# Side-chain swaps in a nanobody against archease

Target, archease from Ictalurus punctatus: MNDRELDLTEAQKAIKAKYPAINKKYEYLDHTADVQLHSWGDTLEEAFEQCAMAMFGYMTDTETVEPIDTIEIESEGDDLESLLFHFLDDWLFKFSADAFFVPREVKVLQLDRMRFTIRSIGWGEEFNLAKHPQGTEVKAITYSAMQICDKEKPEIFAIIDI

Starting nanobody (VHH): EVQLVESGGGLVQPGRSLTLSCAASGFTVGNYAMGWYRQAPGKQRELVALIAIGQTLYADSVKGRFTISRDNAKNSIYLQMNSLRPEDTALYYCAKLKKFVNALAPDAVDYWGQGTQVTVSS

The site consists mostly of loops, centred on target Phe127 to Glu137 and flanked by the N-terminal region and helical residues such as Tyr58 and Phe95. The binder's CDR2 rests against target Phe95, Phe127, Leu129 and Ala130, while CDR3 hydrogen-bonds to the central loop's backbone. Numbering is sequential along each chain, without an antibody scheme.

All structures are computed, and every binding outcome is a prediction drawn from them. Each variant is made from, and compared with, the best design so far, called the working design.

## Asn102Asp

The Asn102Asp variant is predicted to associate with the target far less readily than the starting design. In CDR3, Asn102 lies against target Thr9 and Gln12 and hydrogen-bonds to the backbone of Ala130 and Lys131. With aspartate, the binder cannot be placed reliably. Aspartate has a similar shape but carries a negative charge and lacks the amide donor, which probably suits that backbone poorly. Asn102 stays.

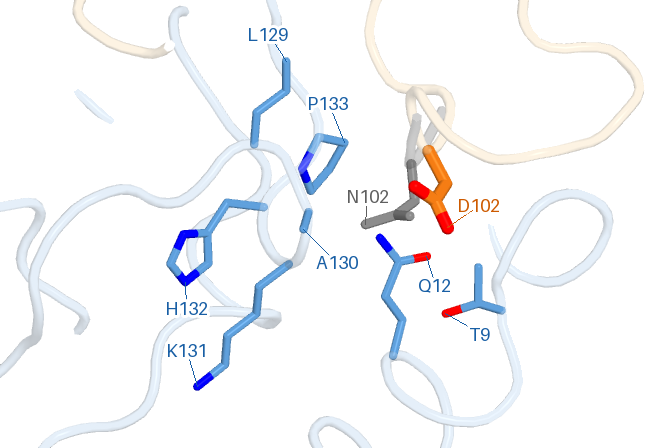
Asn102Asp near target Thr9, Gln12, Ala130 and Lys131, with the old side chain gray, the new one orange and target residues blue. Here and below, any dashes link polar atoms that lie close in one sampled model; only those that persist from model to model count as bonds in the text.

## Ala33Gly

Introduced into the working design, Ala33Gly produces a predicted gain in binding. Either residue at this CDR1 position only grazes target Gln134, and the contacts change elsewhere. Binder Ala52 now meets target Gln134, and binder Lys99 meets Gly135. Binder Ile53 gains target Phe127 while losing Glu137 and its backbone hydrogen bond to Gln134. Removing the methyl group may let the neighbouring loops settle differently. Gly33 is carried forward.

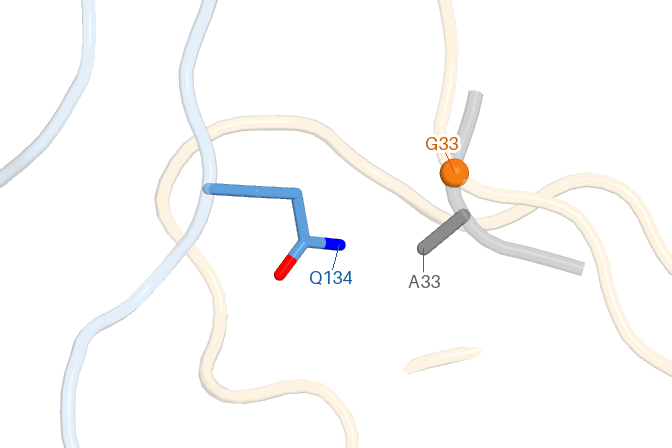
Ala33Gly beside target Gln134.

## Gly33His and Gln55Trp

Together, Gly33His and Gln55Trp sharply reduce predicted affinity. In CDR2, Gln55 contacts target Phe127 and Leu129 and hydrogen-bonds to their backbone, whereas the variant has no dependable modelled arrangement. Tryptophan may disrupt those bonds, and histidine may crowd target Gln134, but the two effects cannot be separated. Neither swap is kept.

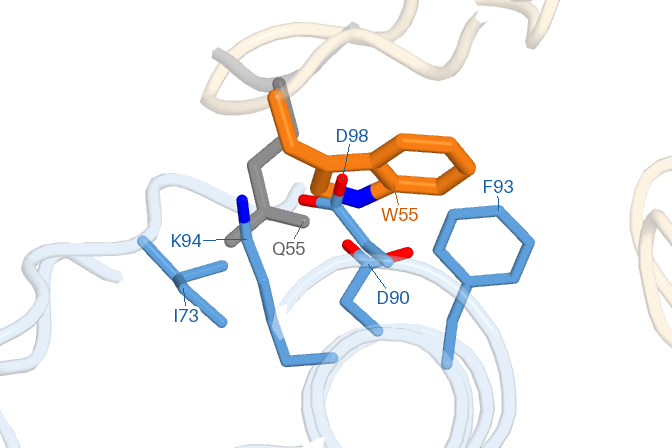
Gln55Trp, with the old binder laid onto the new pose, near target Ile73, Asp90, Phe93, Lys94 and Asp98.

## Ile53Leu and Phe100Arg

With Ile53Leu and Phe100Arg, predicted binding is slightly improved. In CDR2, Leu53 keeps isoleucine's contacts with target Phe95, Phe127 and Gln134 and adds Met59 and Glu137. In CDR3, Arg100 trades the ring's packing against target Arg4, Tyr58, Thr60 and Gly135 for hydrogen bonds to the backbone of Gly57, Tyr58 and Thr60. Its main-chain bond with Gln134 persists. This comparison alone cannot credit either swap, and both enter the working design.

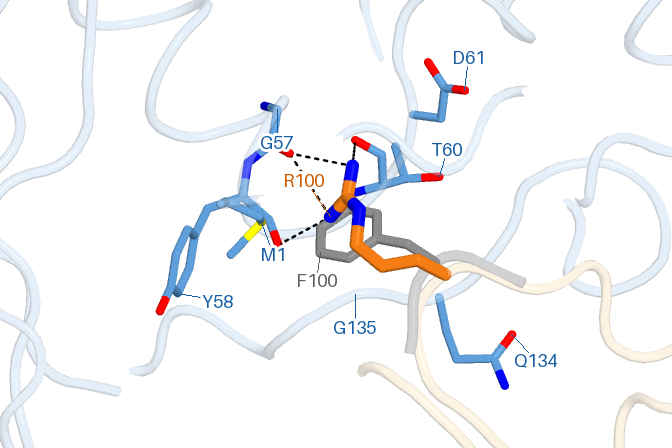
Phe100Arg among target Gly57, Tyr58, Thr60, Gln134 and Gly135.

## Ala103Tyr

In this binder, Ala103Tyr is a large setback for predicted binding. Ala103 in CDR3 only brushes target Leu129 and Gln134, and tyrosine leaves the complex without a trustworthy model. Light contact need not mean spare room: the large ring may collide with the target or distort CDR3. Alanine is retained.

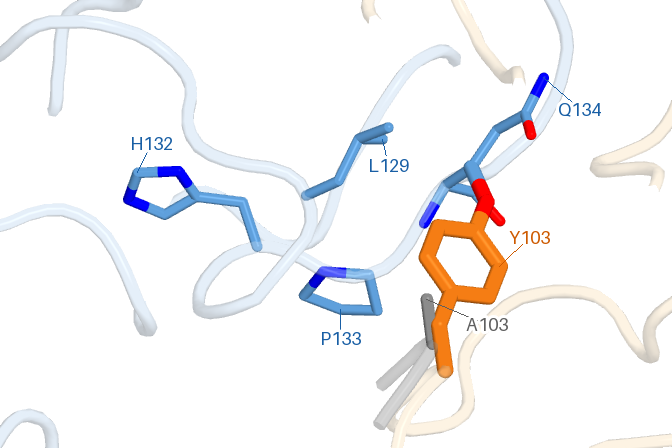
Ala103Tyr near target Leu129, His132, Pro133 and Gln134.

## Arg100Gln

In terms of computed binding, Arg100Gln is a long step backward from the working design. Arginine hydrogen-bonds to the backbone of target Gly57, Tyr58 and Thr60, while the glutamine variant's placement is uncertain. The shorter, neutral side chain probably cannot reproduce that network, and it offers no broad packing surface in exchange. The swap is dropped.

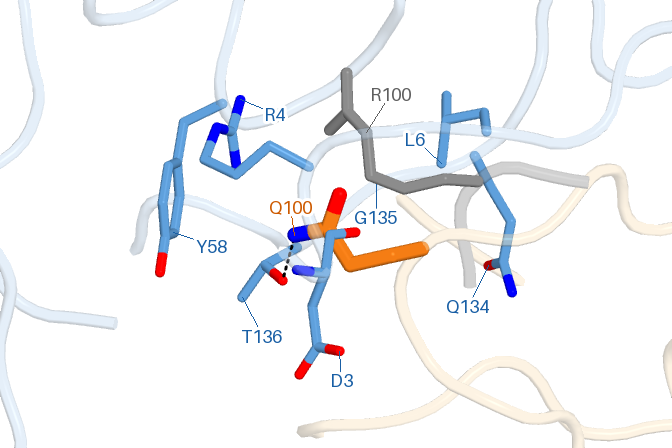
Arg100Gln near target Arg4, Leu6, Tyr58 and Gln134.

## Arg100Phe

The Arg100Phe variant is expected to associate slightly more readily than the working design. Arginine's side-chain hydrogen bonds give way to ring packing against target Arg4, Tyr58, Thr60 and Gly135, and the main-chain bond with Gln134 remains. This patch apparently accepts either chemistry, with a small preference for the ring.

Phe100 is carried forward. The working design now differs from the Ala33Gly variant only by Ile53Leu and is predicted to be better, which supports leucine as a benefit in itself.

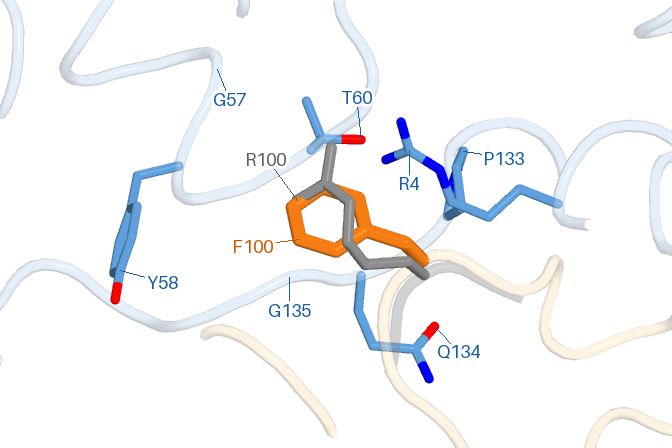
Arg100Phe among target Arg4, Tyr58, Thr60, Gln134 and Gly135.

## Leu53Phe

Introduced into the working design, Leu53Phe produces essentially no net change in predicted binding. Phenylalanine keeps leucine's partners and adds target Gly135 and Thr136. Elsewhere, binder Gly33 and Gln55 gain hydrogen bonds and Phe100 reaches target Leu6, but binder Lys98 loses a hydrogen bond and Leu57 and Val101 lose packing. The ring seems to fit through adjustments that cancel out. Leu53 stays.

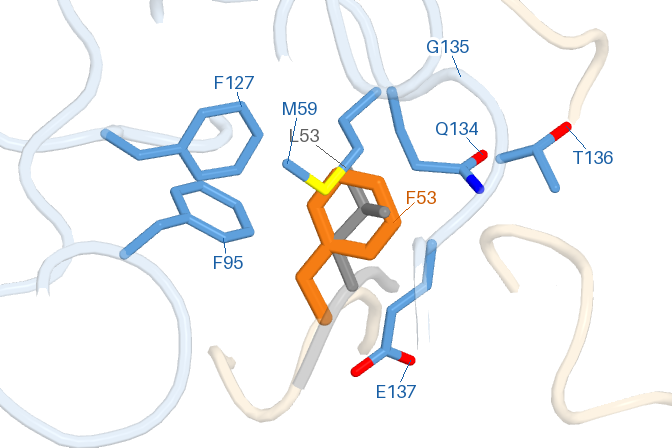
Leu53Phe among target Met59, Phe95, Phe127 and Gln134 through Glu137.

## Lys99Gln

The Lys99Gln swap reduces predicted affinity. Both residues at this CDR3 position lie against target Gly135 and hydrogen-bond to Thr136, so the local contacts do not explain the result. The cost may be indirect: although binder Gln55 gains a bond to the backbone of target Leu129, binder Leu53 loses Phe95, Leu57 loses Leu129, and Asn102 loses its bond to Lys131. The swap is not kept.

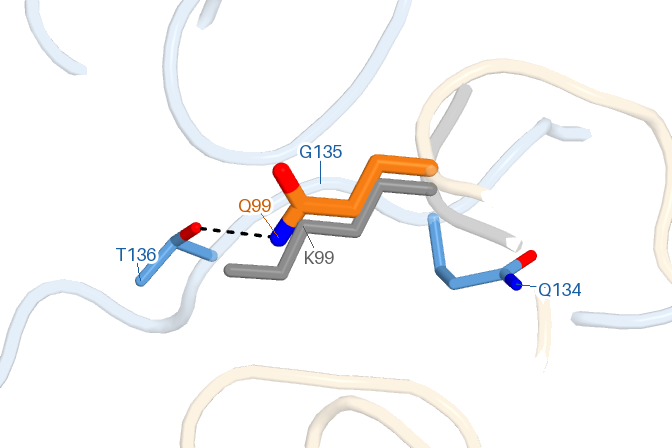
Lys99Gln beside target Gln134, Gly135 and Thr136.

## Lys99Leu

Under Lys99Leu, modelled binding is improved. Leucine remains against target Gly135 but gives up the hydrogen bond to Thr136. The backbone of binder Asn31 now bonds to that threonine, and binder Gln55 gains a bond to the backbone of target Leu129. Since glutamine keeps the Thr136 bond and fares worse, nonpolar fit seems to matter more here than that bond. Leu99 joins the working design.

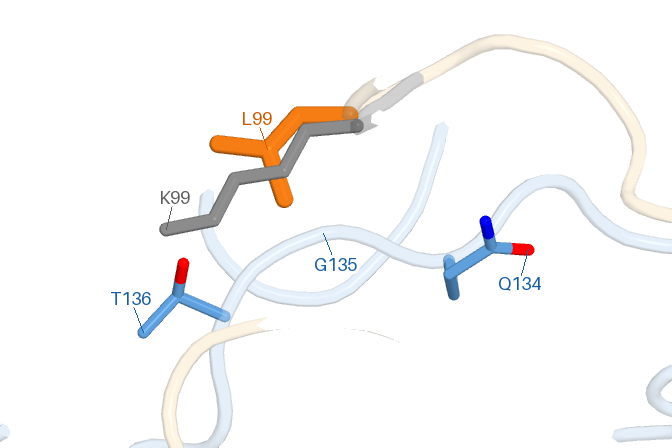
Lys99Leu beside target Gln134, Gly135 and Thr136.

## Phe100Thr

In this binder, Phe100Thr is a severe setback for predicted binding. The ring spans target Tyr58, Thr60, Asp61 and Gly135, whereas threonine yields no reliable bound structure. Like glutamine, it probably supplies neither phenylalanine's surface nor arginine's long-reaching hydrogen bonds. Phe100 remains.

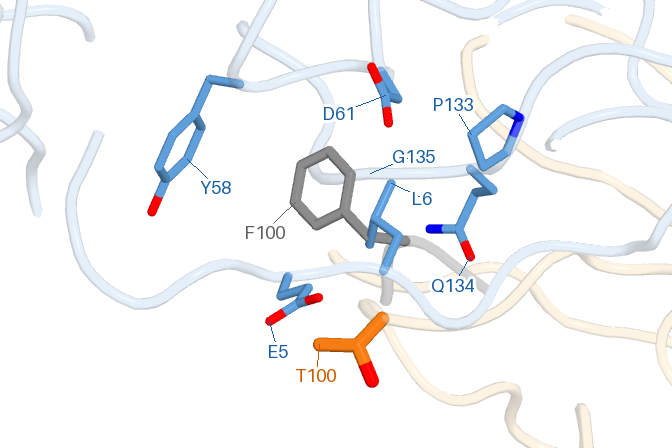
Phe100Thr near target Leu6, Tyr58, Asp61, Gln134 and Gly135.

## Asn31His

For predicted binding, Asn31His is an improvement over the working design. This CDR1 residue keeps its packing and backbone hydrogen bond with target Thr136, and histidine also reaches Ile162, the target's C-terminal residue. The imidazole ring plausibly widens the interface without disturbing the existing bond. His31 is carried forward.

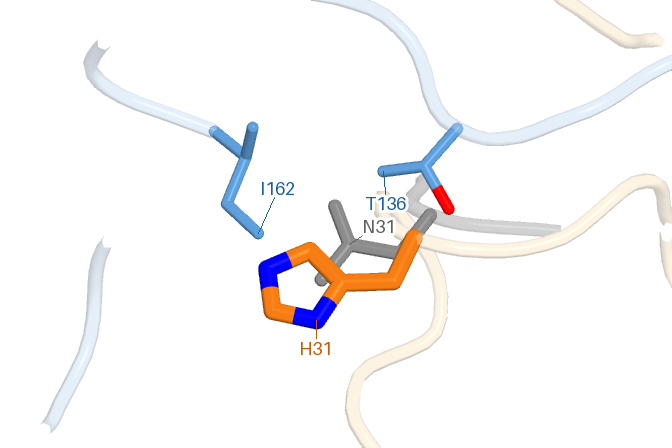
Asn31His beside target Thr136 and Ile162.

## Leu53Ile and Leu99Pro

The variant with Leu53Ile and Leu99Pro is predicted to associate slightly less readily than the working design. Ile53 keeps leucine's partners and adds target Thr136, but Pro99 leaves Gly135 and only skims Gln134. Binder Phe100 also loses target Tyr58, and binder Asn102 loses its bond to the Lys131 backbone. Proline's constrained backbone may shift CDR3, though isoleucine could share the cost. Neither swap is kept.

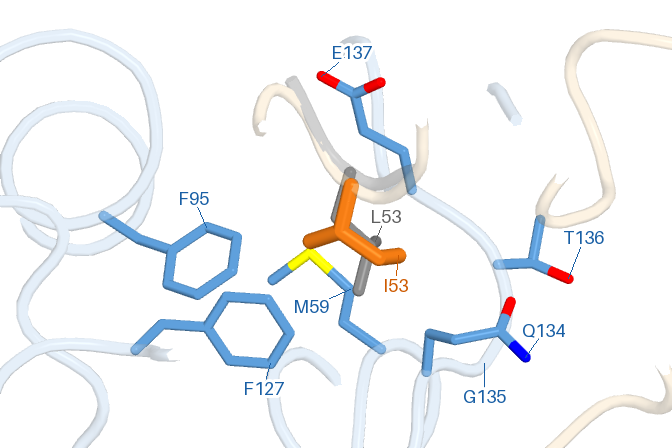
Leu53Ile among target Met59, Phe95, Phe127 and Gln134 through Glu137.

## Leu57Phe

Introduced into the working design, Leu57Phe produces a loss in computed binding. Leu57 in CDR2 sits against target Leu129 and Ala130, while phenylalanine makes only glancing contact with Leu129. Binder Gln55 loses its bond to target Phe127 and its packing against Leu129, and binder Phe100 loses Asp61. New contacts with target Arg4 and Thr136 apparently do not compensate. The rigid ring probably fits this loop less well, and Leu57 stays.

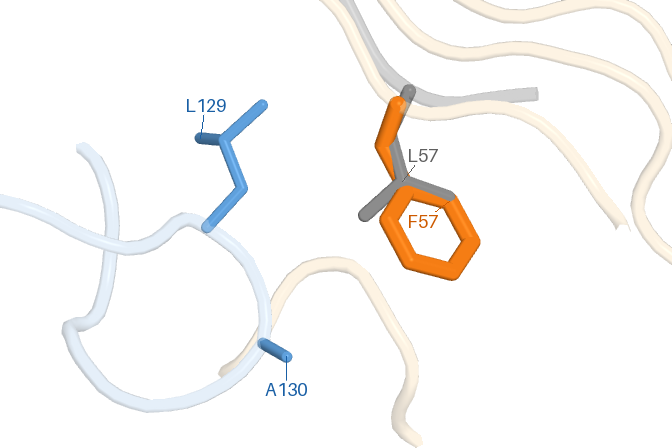
Leu57Phe beside target Leu129 and Ala130.

## The resulting design

The best design overall carries Asn31His, Ala33Gly, Ile53Leu and Lys99Leu. It is predicted to bind far better than the start, with a confidently modelled interface.

Final sequence: EVQLVESGGGLVQPGRSLTLSCAASGFTVGHYGMGWYRQAPGKQRELVALIALGQTLYADSVKGRFTISRDNAKNSIYLQMNSLRPEDTALYYCAKLKLFVNALAPDAVDYWGQGTQVTVSS

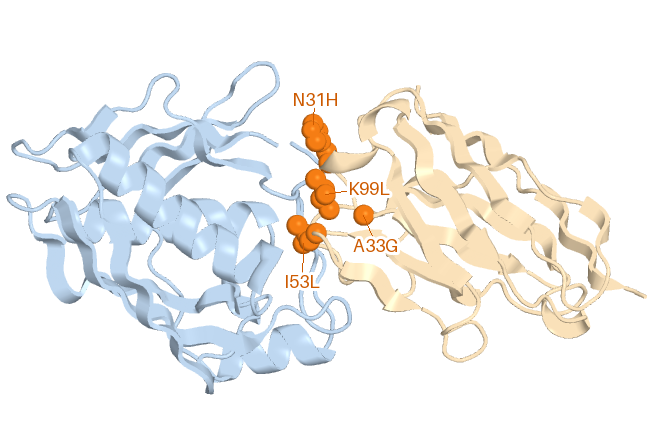
The whole final complex, with the target pale blue, the binder pale orange and side chains that differ from the start as orange spheres.

## What this target wants from a binder

The predictions favor a binder that follows the target loop from Phe127 to Glu137. The amides of binder Gln55 and Asn102 bond to its backbone, while the main chains of binder His31, Lys98 and Phe100 hold target Thr136 or Gln134. Framework Arg70 adds a salt bridge to target Glu137, though no variant tests its value.

Around these bonds, the models favor nonpolar packing. Position 53 takes leucine or phenylalanine against target Met59, Phe95 and Phe127, and leucine suits positions 57 and 99. Position 100 does best with phenylalanine, with arginine close behind. In CDR1, histidine is preferred at 31 and glycine at 33.

The predictions argue against aspartate at 102, glutamine or threonine at 100, glutamine at 99, tyrosine at 103 and phenylalanine at 57. His33 with Trp55 is strongly disfavored and Ile53 with Pro99 slightly so, each judged as a pair. Overall, they favor added packing that leaves the hydrogen bonds along the target loop intact.